The target is a putative pre-16S rRNA nuclease from Actinomycetota. Its site combines the strands and loops near the N-terminus with a helical surface further along the chain, and it presents both hydrophobic and polar side chains.

Target sequence: MRALGVDLGTKRIGIALSNSERTLATPYCVIHRSKNTLDDYAQIIAIANEWEASTLIFGLPISLDGTLGPAARKTNEEIQDIGKLTEIGIETFDERFTTITAERMLKEQNKGRRKSRDLVDQIAASIILQAWLDSQLKSKKIMTADVENE

The starting design is a helical minibinder of 74 residues: SRRKRERLRKIFRKMRKKLPGSQRDILRVLAGFFLRAIDDPEALEIFMKFLERASEYEPFVAEVLKEFRKFLEQ

The binder's helices 2 and 3 face the site. All structures, and all verdicts on binding, come from computation rather than measurement. Each mutant is built on the baseline, the best design so far, and compared with it. Substitutions are always in the binder.

## D25E/E42D/A43K

In helix 2, D25 hydrogen-bonds to target Q109. In helix 3, E42 forms a salt bridge with target R2 and hydrogen bonds with S20, while A43 rests on target L24. Swapping in D25E/E42D/A43K is predicted to leave the design a weaker binder.

E25 moves to target M105, D42 keeps the same partners, and K43 reaches target N19 and T23. Binder D40 loses its hydrogen bond to N19, so the long lysine may be crowding this loop, though no substitution is isolated.

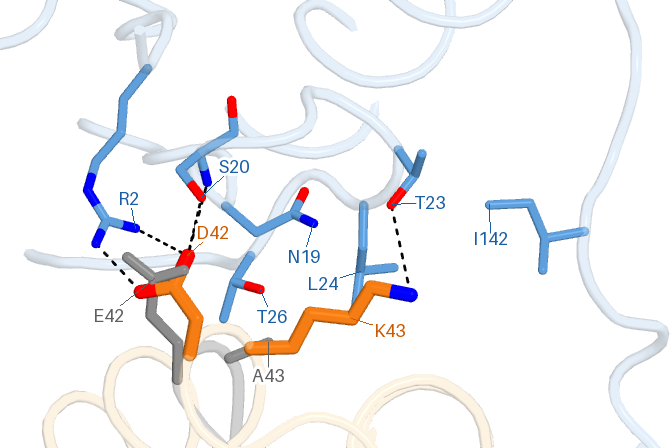
E42D and A43K near target R2, N19, S20, T23 and L24, with old side chains gray, new ones orange and target residues blue. These views use one predicted model apiece and draw its polar contacts as dashes; the text counts only contacts that most of the models share.

## E42I

Besides its bonds to target R2 and S20, E42 lies against target N19. The predicted consequence of E42I for complex formation is a large loss.

The mutant has no reliable docked structure. Isoleucine can neither pair with arginine nor hydrogen-bond through its side chain, which suggests that the carboxylate anchors this end of the interface.

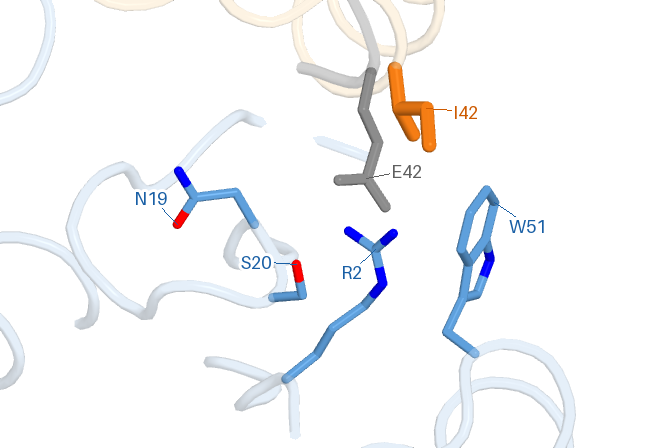
E42I beside target R2, N19, S20 and W51.

## Q23L/A37I/F50L

In helix 2, Q23 grazes target R113 and A37 grazes target L24. F50, in helix 3, sits against target P27, L119 and Q122. For Q23L/A37I/F50L, the model expects binding to fall sharply.

No binding mode can be assigned with confidence. F50 is a natural suspect, since its ring spans both halves of the site and leucine is smaller, but the other substitutions could contribute.

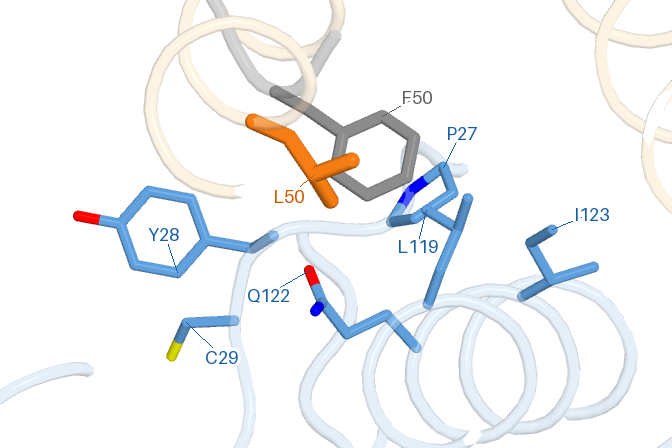
F50L among target P27, Y28, L119, Q122 and I123.

## L30V/D40A/Y57N

L30, in helix 2, leans on target I123. The loop residue D40 hydrogen-bonds to target N19, close to the like-charged E21. Y57, in helix 3, meets target K115 and D118 and hydrogen-bonds to Q122. Upon L30V/D40A/Y57N, the complex is predicted to form far less readily.

Its geometry becomes uncertain. Every replacement is smaller, so the mutant may give up support at several separate points at once.

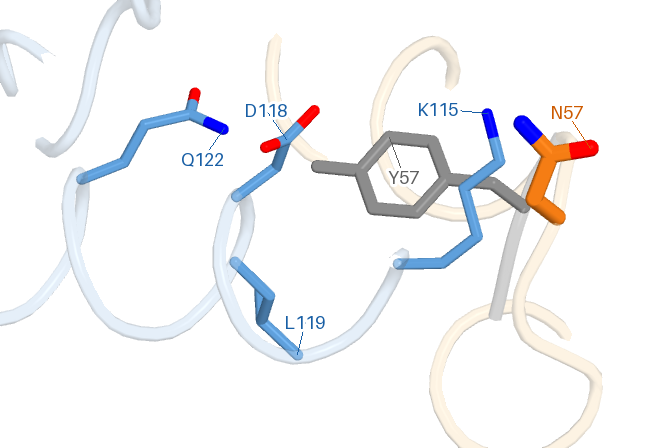
Y57N, overlaid on the earlier design's pose, near target K115, D118, L119 and Q122.

## I46Q

I46, in helix 3, lies against target T26 and W51. Swapping in I46Q is expected to make the design a stronger binder.

Q46 stays on T26 and adds a hydrogen bond to target R2, while binder F33 gains contact with target I127 and Q130. An amide probably suits this spot, lined by arginine and threonine, better than a hydrocarbon does. I46Q enters the baseline.

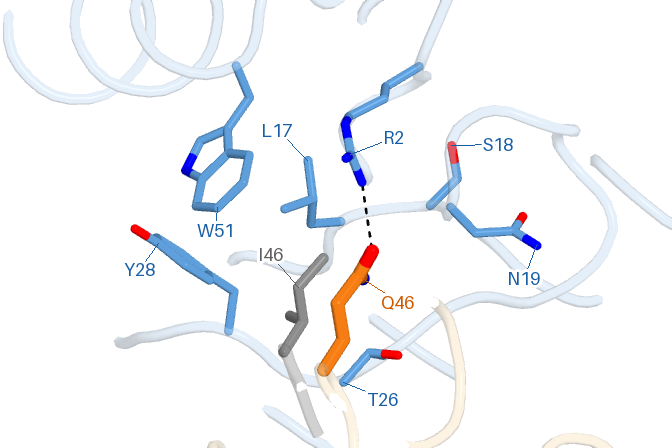
I46Q near target R2, N19, T26 and W51.

## A31V

A31, in helix 2, has no lasting contact with the target. The computed effect of A31V on complex formation is essentially nil.

V31 touches target V147, and binder R28 and R36 also meet the target's C-terminal stretch. That end of the chain may be too mobile for such contacts to add much. A31 stays.

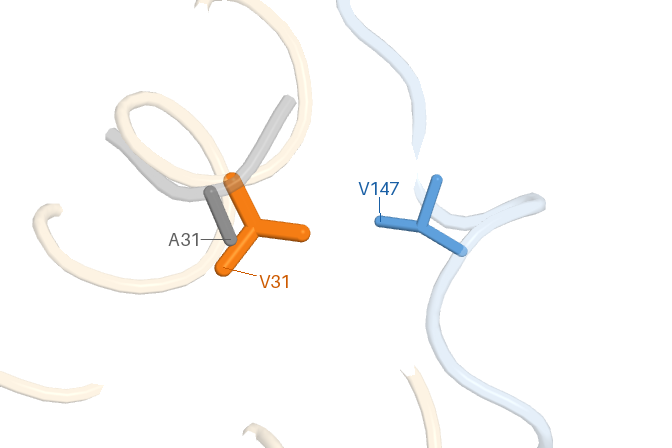
A31V beside target V147.

## S22E

S22, in helix 2, makes no steady contact in the current baseline. For S22E, the model expects binding to hold.

E22 forms a salt bridge with target R113. An exposed ion pair at the rim competes with water, which may explain why it brings no clear benefit. The substitution is not kept.

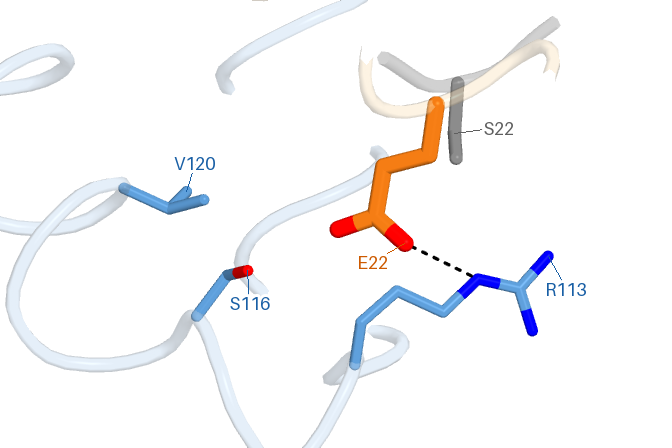
S22E near target R113, S116 and V120.

## F33S/R36W/A37Y

These positions all lie in helix 2. F33 covers target S126, I127 and Q130, R36 contacts target L24 and Q130 and pairs with D134, and A37 brushes L24. Upon F33S/R36W/A37Y, the modelled complex forms much less readily.

The binder's placement is no longer dependable. Serine may leave a hollow in the middle of the interface while the new rings crowd L24, but these effects cannot be separated.

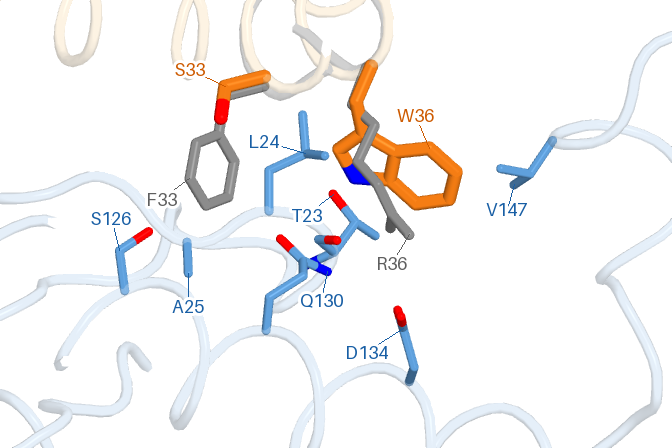
R36W and F33S, overlaid on the earlier design's pose, near target L24, S126, Q130 and D134.

## F33Y/F47Y/E58D

F33 still covers target S126, I127 and Q130. F47, in helix 3, rests on target T26, and the loop residue E58 hydrogen-bonds to target S116. Swapping in F33Y/F47Y/E58D should, by prediction, weaken binding.

Y33 meets target P27 and hydrogen-bonds to S126, Y47 remains on T26, and the shorter D58 hardly reaches S116. Burying hydroxyls may be costly, as may losing the bonds to S116 with nothing in their place.

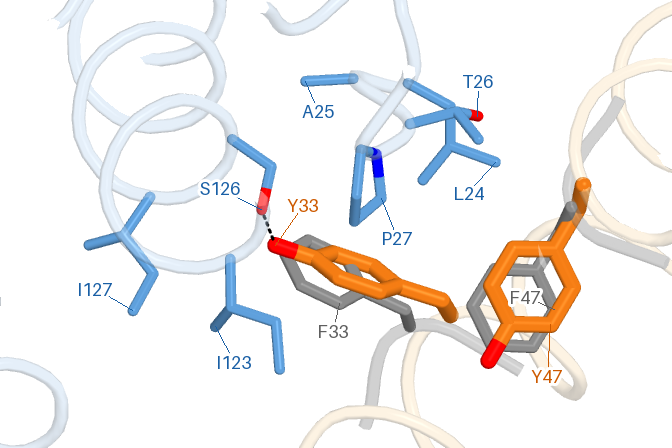
F33Y and F47Y around target L24, T26, P27, S126 and I127.

## F33I/E45G/E58Y

F33 and E58 start from the same contacts, and E45, in helix 3, has no regular partner on the target. The predicted consequence of F33I/E45G/E58Y for complex formation is a gain.

I33 shifts to target L24 and P27, and Y58 lies across target S116 and L119. G45 makes no steady contact, and binder Q46 now hydrogen-bonds to target T26. Better hydrophobic packing at 33, 58 or both is a plausible cause, and the hydrogen bonds to S116 appear replaceable. All three substitutions join the baseline.

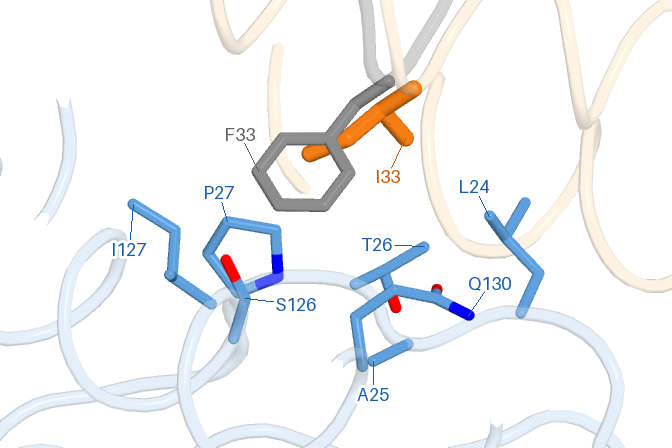
F33I among target L24, P27, S126, I127 and Q130.

## D40F/A43P/F50Q

D40 hydrogen-bonds to target N19, A43 sits on target L24, and F50 bridges target P27 and L119. For D40F/A43P/F50Q, the model expects binding to drop steeply.

No trustworthy complex emerges. Proline could distort the start of helix 3, glutamine removes a central ring, and phenylalanine cannot replace the bond to N19. Any of these might be enough.

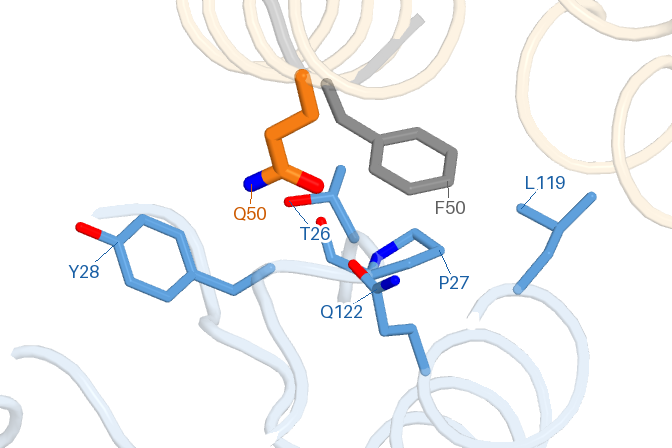
F50Q, overlaid on the earlier design's pose, near target P27, Y28, L119 and Q122.

## S22E/V29P/Q46H

S22 remains without a steady partner. V29, in helix 2, nestles against target M105, I123 and I127, and Q46 hydrogen-bonds to target R2 and T26. Upon S22E/V29P/Q46H, the complex is expected to form less readily.

E22 only skims target R113. P29 trades I127 for target T101, and H46 meets target W51 without the glutamine's hydrogen bonds. Since S22E alone was neutral on an earlier baseline, a proline within the helix or the lost bonds are likelier causes.

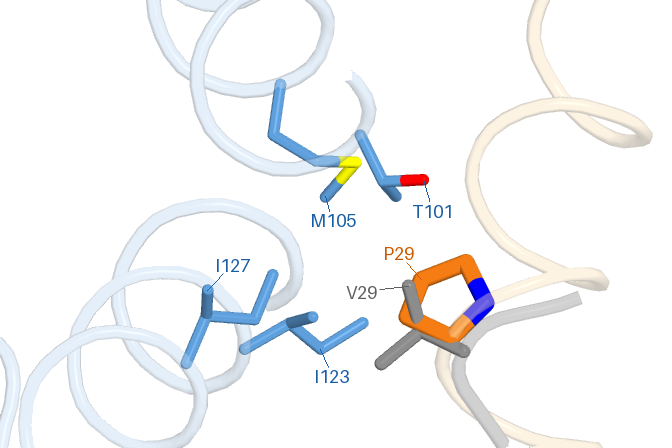
V29P near target T101, M105, I123 and I127.

## V29Q

V29 again starts against target M105, I123 and I127. Swapping in V29Q leaves a design predicted to bind about equally well.

Q29 keeps those neighbours and adds target T101. Its methylene groups can probably stand in for valine while the amide stays near solvent. The baseline retains V29.

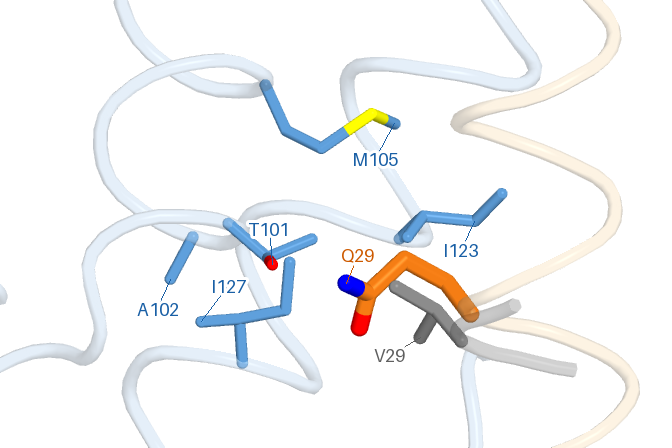
V29Q near target T101, M105, I123 and I127.

## D40H/E42T/F60Y

D40 bonds to target N19, and E42 to target R2 and S20. F60, in helix 4, touches target L119. The computed effect of D40H/E42T/F60Y on complex formation is a large loss.

H40 and T42 scarcely reach the target, and Y60 hydrogen-bonds to target S116 instead of lying on L119. The polar network around R2, N19 and S20 is largely gone. That fits the result for E42I, although the other substitutions may share responsibility.

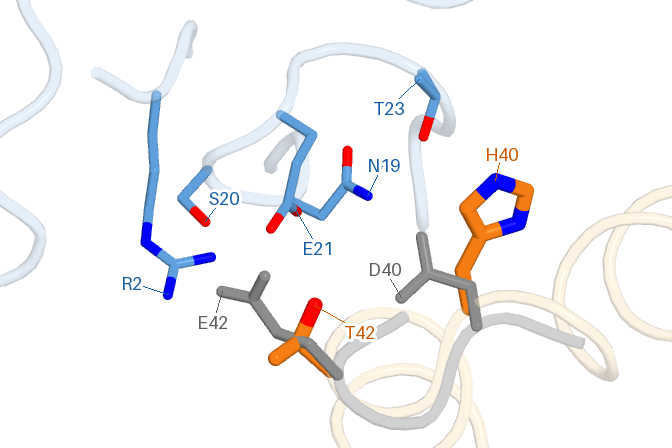
E42T and D40H near target R2, N19, S20, E21 and T23.

## R36N/A43T/F60L

R36 contacts target L24 and Q130 and forms a salt bridge with D134. A43 also rests on L24, and F60 on target L119. For R36N/A43T/F60L, the model expects binding to stay about level.

N36 and T43 both touch L24, while L60 has no persistent contact. The salt bridge and the ring at 60 seem dispensable, unless new contacts from helix 2 to target T101, M105 and I123 offset their loss. None of these substitutions is carried forward.

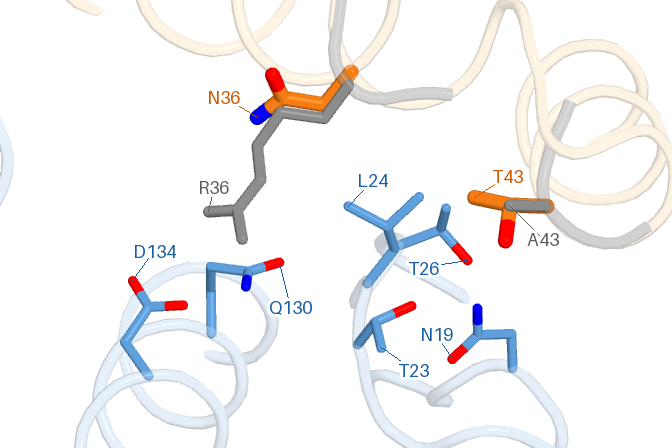
R36N and A43T near target L24, T26, Q130 and D134.

## Y57K

In the current baseline, Y57 no longer holds any steady contact with the target. Upon Y57K, the complex is predicted to form about as readily.

K57 comes only marginally into contact with target D118, and no salt bridge forms. The position now seems too peripheral to matter much, and the baseline is unchanged.

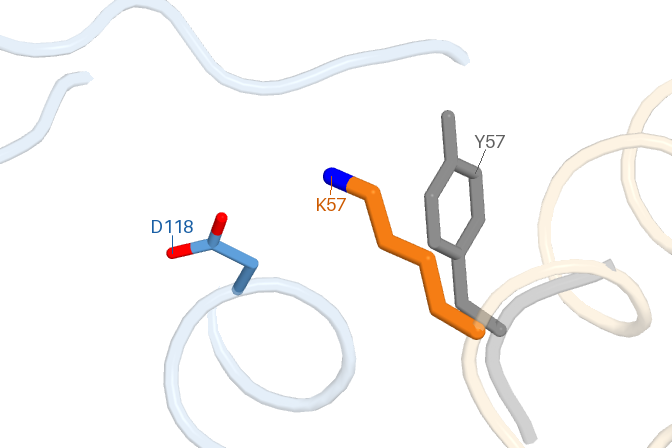
Y57K beside target D118.

## A37V/A54Q/Y57K

A37 only brushes target L24. In helix 3, A54 just reaches target L119, and Y57 has no steady partner. Swapping in A37V/A54Q/Y57K is predicted to give a stronger binder.

V37 settles onto L24, and Q54 lies along L119 and hydrogen-bonds to target Q122. Binder F50 gains target Y28, while K57 stays free. Because Y57K alone was neutral, the gain probably comes from filling space at 37, 54 or both. This mutant becomes the baseline.

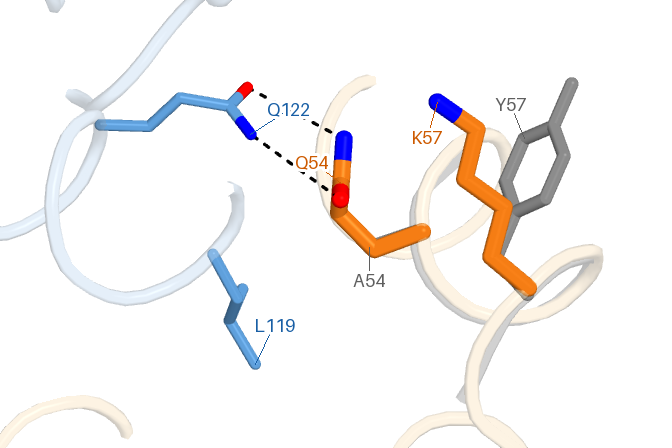
A54Q and Y57K near target L119 and Q122.

## Final design

The best design overall carries F33I/A37V/E45G/I46Q/A54Q/K57 in place of Y57, together with E58Y. It has a confidently modelled interface and is predicted to bind far better than the starting design.

Final sequence: SRRKRERLRKIFRKMRKKLPGSQRDILRVLAGIFLRVIDDPEALGQFMKFLERQSEKYPFVAEVLKEFRKFLEQ

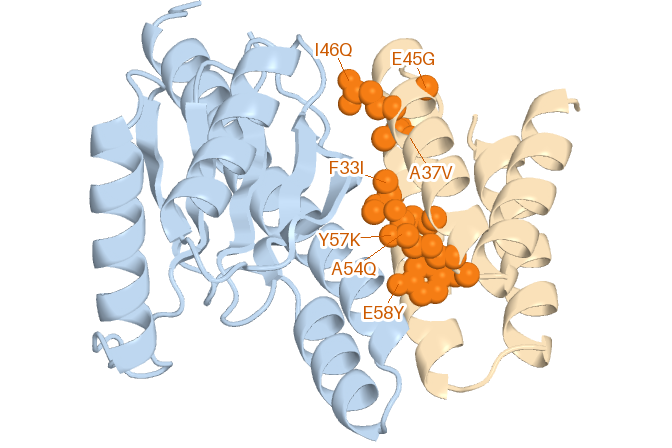
The whole final complex, with the target pale blue, the binder pale orange and side chains that differ from the start as orange spheres.

## What the target wants

The predictions favor a hydrophobic centre flanked by well-placed polar groups. Binder I26, V29 and L30 cover target M105, L119, V120 and I123, although position 29 also accepts glutamine. I33, V37, A43 and F47 cover target L24, T26 and P27. F50 spans both halves of the site, and Y58 adds a ring against L119. Most of these preferences rest on contacts and combined substitutions rather than single tests.

The clearest evidence concerns the polar patch around target R2, S20 and T26, where the predictions favor glutamate at binder position 42 and glutamine at 46. They also support keeping D40 beside target N19 and placing glutamine at 54 to reach target Q122.

Designs are predicted to fare worse when they lose the carboxylate at 42. Replacing D40 or F50, putting proline in an interface helix, and placing large rings at 36 and 37 occur only in poorer mutants, though always alongside other changes. Added contacts at the rim, with target R113 or the C-terminal stretch, bring no clear predicted benefit.